Antibody Fv variants against the Amphritea antiterminator Rof

The starting design was an antibody Fv of 234 residues that could not be placed with any certainty on its target, the transcriptional antiterminator Rof from Amphritea. All structures and outcomes described here were computed, and none was measured in an experiment.

Target sequence: MSEYIPIQCGLHDSYELACIRNLVDKVIWRGDDGQIHRHKLRFLTIEIKDGGEYLVAADQDGIPFHIRLDRIESMPPGHQKA

Starting design: VH: QVQLVQSGAEVKKPGASVKVSCKASGYTFTSHPIHWVRQAPGQGLEWMGYIDPYRGYAKYHQNFKDRVTMTRDTSISTAYMELSRLRSDDTAVYYCARISYSKRSPRMTVYWGQGTTVTVSS VL: DIVMSQSPSSLSASVGDRVTITCKSSQSDDHEDFNIHMIAWYQQKPGKSPKLLIYWANNLESGVPDRFSGSGSGTDFTLTISSLQPEDFATYYCQQNQLIWTFGQGTKLEIK

The predicted pose of the binder on its target:
């Protein structure tokens, strides 16, 4: 597992806003197993563990996912591409 | 076991400030936002805002943003809420609180501090 | 800005009664494929911190008696006590608990 590299403040703020608004969107990330995961998730909060920032989000059944922000390959909801 | 332990009761005069502390234990202090909620006598719960103890910034409810400051000291795992220019209607119990989400099951809970009574009287 | 409106503001009932408290949100948090709503219910007795009863609209917190239940979707949510007990007199609050928190104004339940 690579050391966490903090993401850009603007990108972090977009994830935080998505949590504030409790949005649902597709999240694509690279897991610890090296596989690409793709899930439709409801955004809940951001947590810190072992020096890394994690999106906490839940699937349609309430199963929580803790996804390190620097491993997310999709854009947060409402984030505008340059 | 997660605990949030708050500072003791305060009596203040109008125009003063009060700073309430919330010491966290049983988890990594910087891992979760700390929320502040107050309750005036006989009244409902009123959310004041939260602090992100990792990045060190806070978001405030509009009703408080001109008078409240939320800070933290990570070296002693303590969050602070300071309310300035106190009025008699700021008399209330002030709580800190934290949400926790389970890692593998569809569960969450909320931990509450014991509350700090602040009385503002002339 | 989300507003949570509780009704009734106060309620008197007898031991053994079925009690229903409602909470309406000014904005729906529904998604067609999701059954999770960020609604919590709390019980608060005088001089005590709020106690979580129900989270995500319909999930019972550990240690809470099963006479308590929650339901609802969209903008309308309910807390039900199926058979009221003497220890249930308290004030009850609904809350939308995203990263920004919004509480209902509370419902005071008095036992006759």
């Amino acid at each position: 597992m690579s050391e966490y590299i903090p993401i850009q403040c603007g990108l972090h703020d977009s994830y935080e806003l998505a949590c504030i608004r409790n949005l649902v969107d597709k999240v694509i990330w690279r897991g610890d197993d090296g596989q690409i995961h793709r899930h439709k998730l409801r955004f809940l909060t951001i947590e810190i563990k072992d020096g890394g920032e994690y999106l906490v989000a839940a699937d349609q059944d309430g199963i929580p996912f803790h996804i390190r922000l620097d491993r997310i390959e999709s854009m947060p909801p409402g984030h505008q591409k340059a | 076991q997660v605990q949030l332990v708050q500072s003791g009761a305060e009596v203040k005069k109008p125009g003063a400030s009060v700073k309430v502390s919330c010491k966290a234990s049983g988890y990594t202090f910087t891992s979760h936002p700390i929320h502040w909620v107050r309750q005036a006598p006989g009244q409902g719960l009123e959310w004041m805002g939260y602090i992100d103890p990792y990045r060190g910034y806070a978001k405030y409810h509009q009703n408080f943003k001109d008078r409240v400051t939320m800070t933290r000291d990570t070296s002693i795992s303590t969050a602070y809420m300071e309310l300035s220019r106190l009025r008699s209607d700021d008399t209330a119990v002030y709580y800190c609180a934290r949400i926790s989400y389970s890692k593998r099951s569809p569960r969450m809970t909320v931990y509450w501090g014991q509350g700090t009574t602040v009385t503002v009287s002339s | 800005d989300i507003v949570m409106s509780q009704s009734p503001s106060s309620l008197s009932a007898s031991v053994g009664d079925r009690v229903t408290i409602t909470c309406k949100s000014s904005q729906s948090d529904d998604h067609e494929d999701f059954n999770i709503h960020m609604i919590a219910w709390y019980q608060q007795k005088p001089g005590k911190s709020p106690k979580l009863l129900i989270y995500w609209a319909n999930n019972l917190e550990s240690g809470v008696p099963d006479r308590f239940s929650g339901s609802g979707s969209g903008t309308d949510f309910t807390l039900t006590i199926s058979s009221l007990q003497p220890e249930d007199f308290a004030t009850y609050y609904c809350q939308q608990n995203q990263l920004i928190w919004t509480f209902g104004q509370g419902t005071k339940l008095e036992i006759k």

Numbering runs sequentially along each chain. Binder residues are marked VH or VL, and all other numbered residues belong to Rof. Each round was built on and compared with the current lead, initially the starting design.

In round 1, VH Y101L in CDR-H3 ranked worse. Leucine kept a hydrophobic side chain but gave up the aromatic ring and hydroxyl. Neither version had a dependable placement on Rof, so the drop could not be traced to a contact.

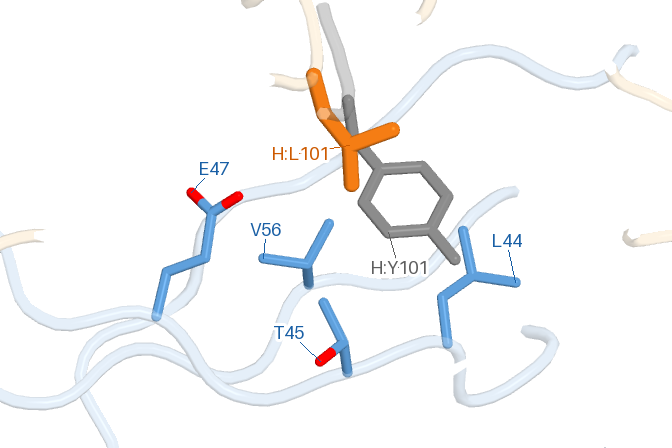
VH Y101L near Rof Leu44, Thr45, Glu47 and Val56, with the old side chain gray, the new one orange and target residues blue. Here and below, any dashes link polar atoms that lie close in one sampled model; the discussion ignores those that don't recur across predictions.

Round 2 tried VH P106E, also in CDR-H3, and it was predicted to be damaging. Glutamate removed proline's restraint on the backbone and added a negative charge. With the complex uncertain before and after, the cause remained open.

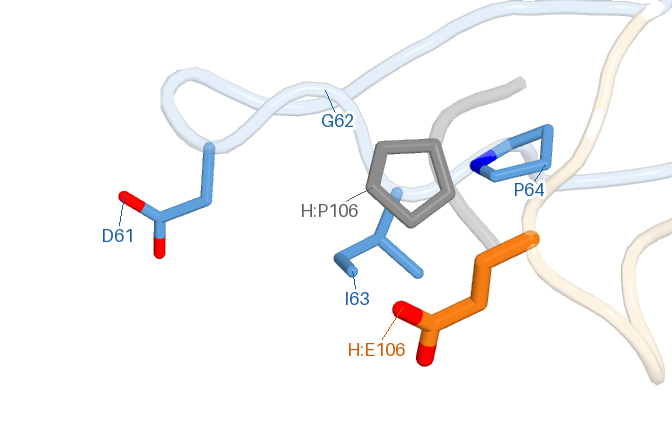
VH P106E with Rof Asp61, Gly62, Ile63 and Pro64.

VL F34L, the CDR-L1 replacement of round 3, was inferior by the score. A flat aromatic ring became a smaller, branched side chain, but again there were no reliable contacts to compare.

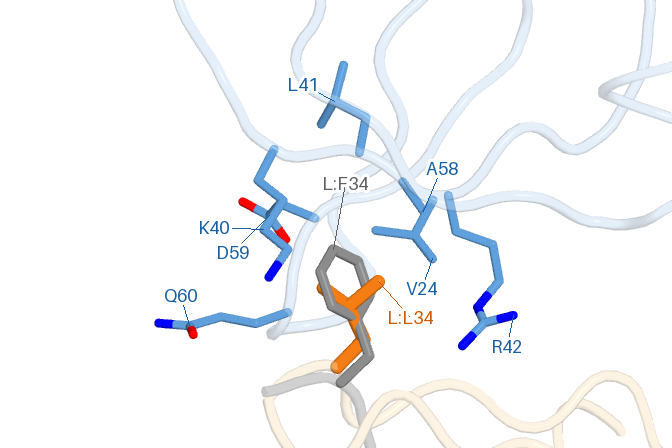
VL F34L among Rof Val24, Lys40 to Arg42 and Ala58 to Gln60.

In round 4, VH Y57K in CDR-H2 ranked better and became the current lead. The tyrosine version had lacked a settled position, whereas the lysine formed a salt bridge with Asp13 on a Rof helix. Pairing a long, positive side chain with this acidic residue may have helped define how the Fv sat.

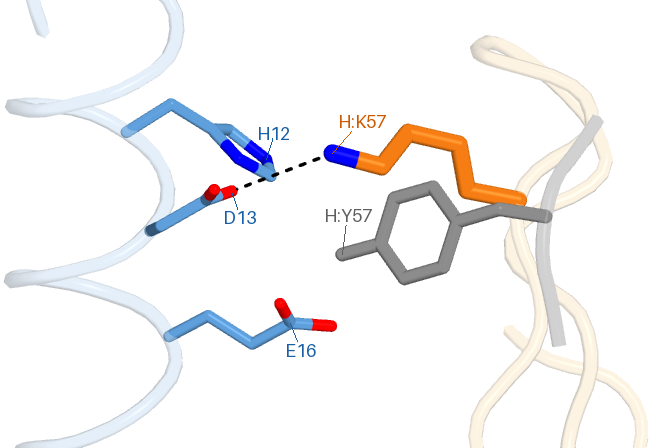
VH Y57K with Rof His12, Asp13 and Glu16.

Round 5 combined VL H31L in CDR-L1 with VL I100Y in CDR-L3, and the pair ranked worse. In the current lead, VL His31 had rested against Val24 and VL Ile100 against Ile20. The variant could no longer be placed reliably. Tyrosine may have been too bulky beside Ile20, or leucine a poor substitute for the histidine ring, but the two effects could not be separated.

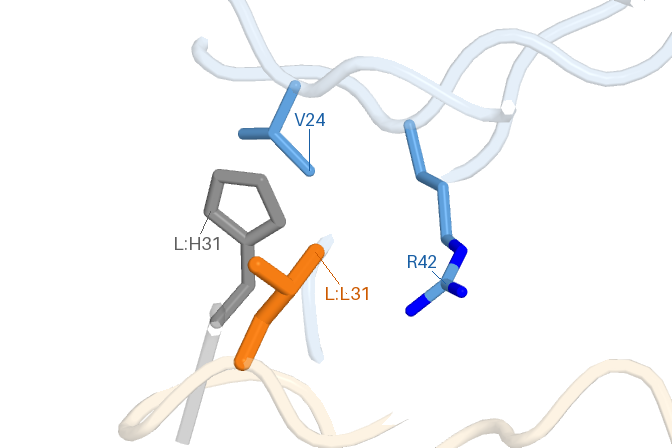
VL H31L with Rof Val24 and Arg42.

VL F34R, in round 6, was predicted to be severely damaging. The phenylalanine had lain against Val24, Lys40, Leu41, Arg42, Asp59 and Gln60, and with arginine the arrangement of the complex became uncertain. A ring can cover the nonpolar parts of such a mixed patch, while arginine probably fitted less well and brought positive charge close to Lys40 and Arg42.

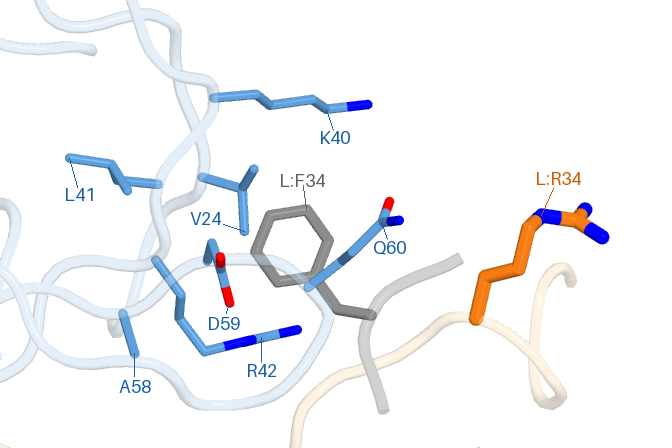
VL F34R laid onto the earlier design's pose, with Rof Val24, Lys40 to Arg42 and Ala58 to Gln60.

Round 7 made the CDR-L3 replacement VL Q98T, which was superior by the score and was kept. Glutamine had leaned on Ile20 and Asn22. Threonine stayed against Asn22 and hydrogen-bonded to the backbone of Ile20, and elsewhere the backbone of VL Ile36 gained a hydrogen bond to Arg42. The shorter side chain plausibly held its hydroxyl at a suitable distance from the target's main chain.

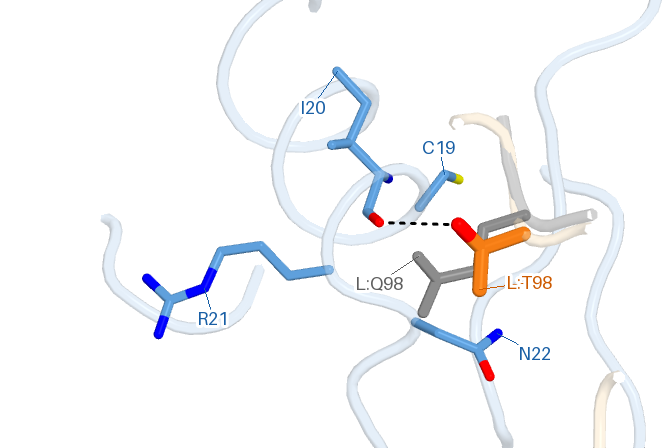
VL Q98T beside Rof Cys19, Ile20, Arg21 and Asn22.

In round 8, VH R55Y in CDR-H2 ranked far worse. Arginine had lain against His12, hydrogen-bonded to it and formed a salt bridge with Glu53. Tyrosine touched Glu53 and hydrogen-bonded to it but no longer engaged His12, and neighboring VH Tyr54 lost its own contact with Glu53. A neutral hydrogen bond apparently could not replace a charged link spanning both target residues.

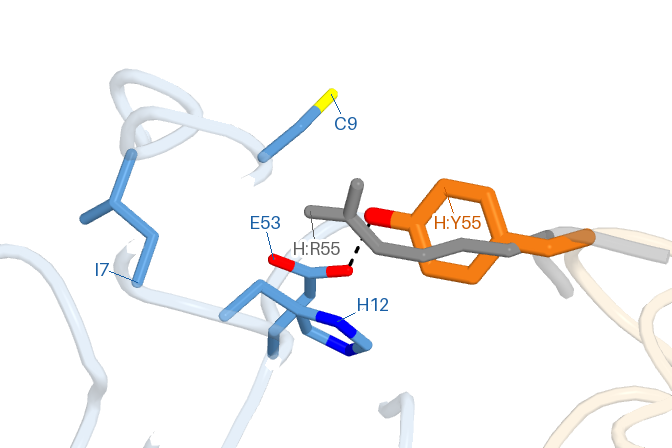
VH R55Y with Rof Ile7, Cys9, His12 and Glu53.

Round 9 tried VH R55N at the same position, and it was markedly inferior by the score. Asparagine only grazed His12, the salt bridge disappeared, and VH Tyr54 again came away from Glu53. With both a large and a small neutral residue faring badly, the position seemed to need arginine's combination of reach and charge.

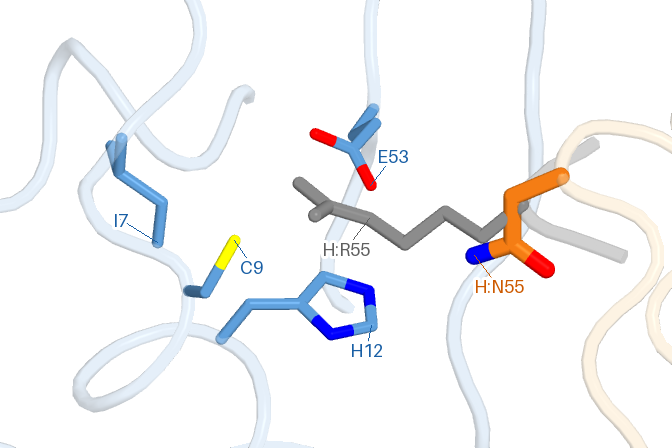
VH R55N with Rof Ile7, Cys9, His12 and Glu53.

The CDR-H3 replacement VH R104T, in round 10, was predicted to be advantageous and joined the current lead. Both side chains made only glancing contact with Pro64, so the contacts did not explain the gain. An effect on the loop's shape or charge was possible.

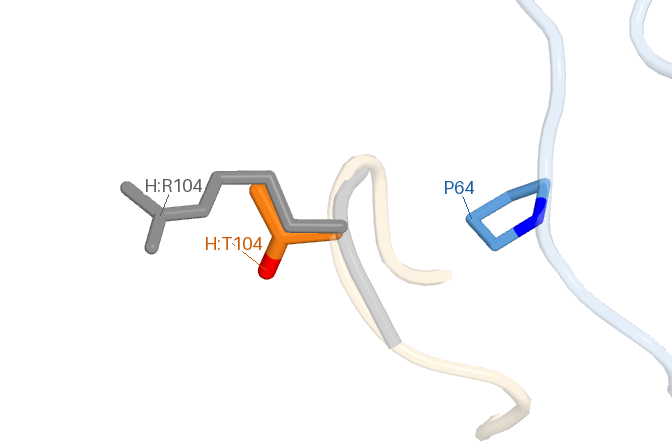
VH R104T beside Rof Pro64.

In round 11, VH Y101P ranked worse. Tyrosine had covered the strand residues Leu44, Thr45 and Val56, of which proline reached only Val56. Other contacts shifted too. VH Lys59 met Ile20, VL Ile36 met Ala58, and Arg42 hydrogen-bonded to the backbone of VL His31 instead of VL Asp29, while VH Ser31 lost its packing against Ile48 and VH Pro106 left Gly62. Together with the leucine result in round 1, this suggested that the strand surface suited a broad aromatic side chain.

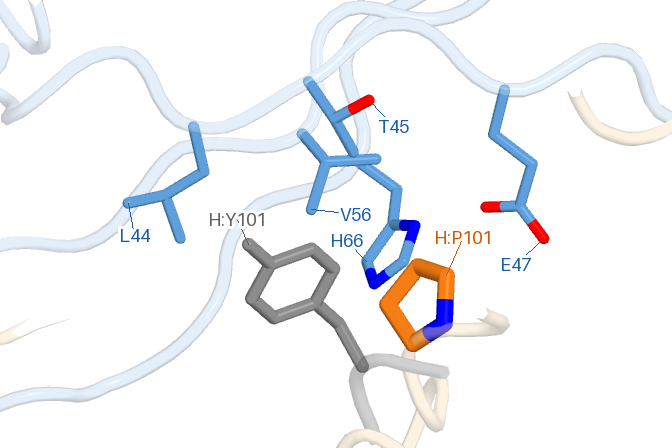
VH Y101P with Rof Leu44, Thr45, Glu47, Val56 and His66.

Round 12 introduced VL D33N in CDR-L1, which was predicted to be tolerated, ranking about level with the current lead. Aspartate and asparagine are similar in shape, and each merely brushed Gln60, consistent with the charge mattering little in this design. The replacement was not carried forward.

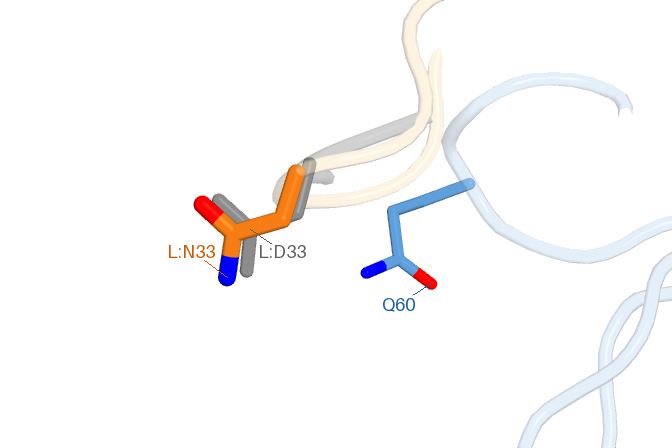
VL D33N beside Rof Gln60.

Round 13 repeated VH R55N, now on the lead carrying VH Thr104, and it ranked far worse. Arginine had still been linking His12 and Glu53, and this time the asparagine variant had no trustworthy placement at all. The preference for arginine therefore held in both backgrounds.

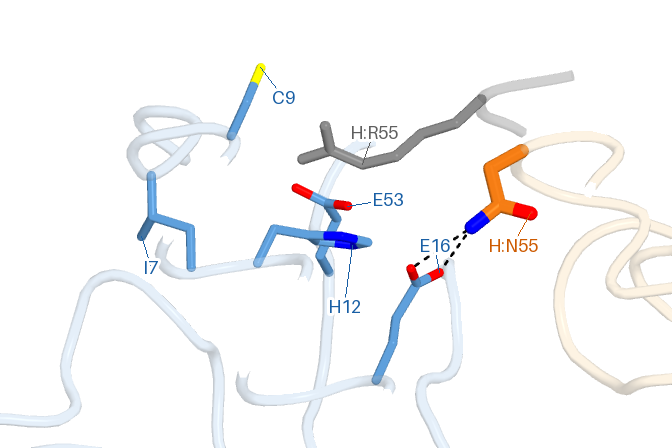
VH R55N with Rof Ile7, Cys9, His12, Glu16 and Glu53.

VH S31T, made in CDR-H1 in round 14, was inferior by the score. Serine had sat against Ile48 and shared a backbone-to-backbone hydrogen bond with it. Threonine kept that bond and added one from its side chain to the Ile48 backbone, but the packing was lost. Its extra methyl group may have disturbed a close fit by more than the new bond could repay.

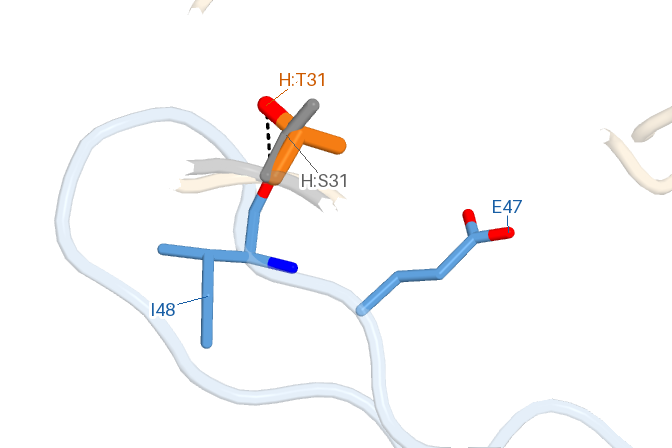
VH S31T with Rof Glu47 and Ile48.

In round 15, VL I100L was predicted to be damaging. Both isomers rested on Ile20, so the contacts offered no clear cause. Isoleucine branches closer to the backbone, which may have suited the local shape better.

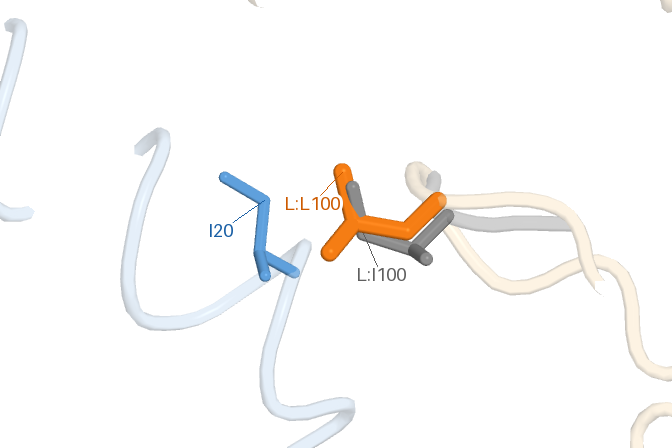
VL I100L beside Rof Ile20.

Round 16 paired VH D52N in CDR-H2 with VL N59R in CDR-L2, and the combination ranked better and was retained. VH position 52 only skimmed His12 with either residue. VL Asn59 had made no consistent contact with Rof, whereas arginine hydrogen-bonded to the backbone of Asp61, and VL Trp56 came to rest against Gly62. The longer reach toward this target loop was a plausible reason for the gain, although neither replacement was tested alone.

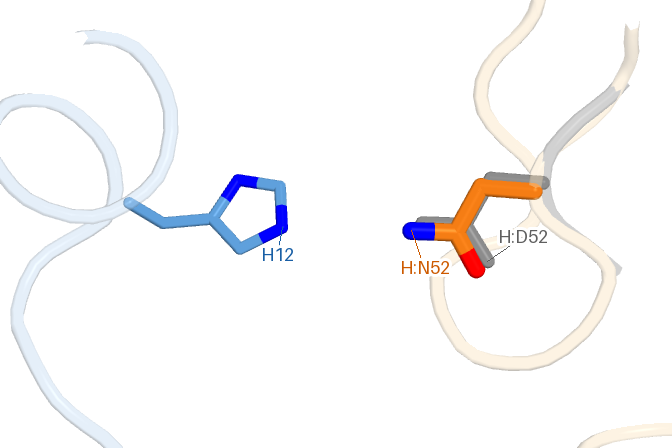
VH D52N beside Rof His12.

The round 16 design was the best overall. It carried VH D52N, Y57K and R104T with VL N59R and Q98T, ranked far better than the starting design and had a confidently predicted interface.

Final design: VH: QVQLVQSGAEVKKPGASVKVSCKASGYTFTSHPIHWVRQAPGQGLEWMGYINPYRGKAKYHQNFKDRVTMTRDTSISTAYMELSRLRSDDTAVYYCARISYSKTSPRMTVYWGQGTTVTVSS VL: DIVMSQSPSSLSASVGDRVTITCKSSQSDDHEDFNIHMIAWYQQKPGKSPKLLIYWANRLESGVPDRFSGSGSGTDFTLTISSLQPEDFATYYCQQNTLIWTFGQGTKLEIK

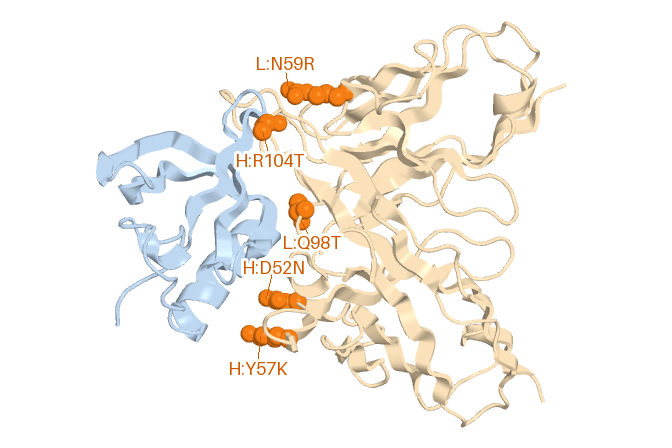
The whole final complex, with Rof pale blue, the Fv pale orange and the side chains that differ from the start as orange spheres.

Across the series, the predictions favored long, positive side chains in CDR-H2 opposite Rof's acidic residues: VH Arg55 spanning His12 and Glu53, and VH Lys57 paired with Asp13. They favored aromatic rings on the strand surfaces, with VH Tyr101 over Leu44, Thr45 and Val56, and VL Phe34 in the patch around Val24, Leu41 and Arg42. Near Ile20 they preferred compact, beta-branched residues, VL Thr98 for a hydrogen bond to the target backbone and VL Ile100 for nonpolar contact. A small VH Ser31 suited the backbone pairing with Ile48. Along the stretch from Asp61 to Pro64, the best design used VH Pro106 against Gly62 and Ile63, threonine rather than arginine at VH 104 and, with less certain individual benefit, VL Arg59.

The changes most strongly disfavored were neutral replacements for VH Arg55 and arginine in place of VL Phe34. The predictions also weighed against removing the ring at VH 101 or VL 34, putting glutamate at VH 106, and making even conservative changes of shape at VH 31 or VL 100.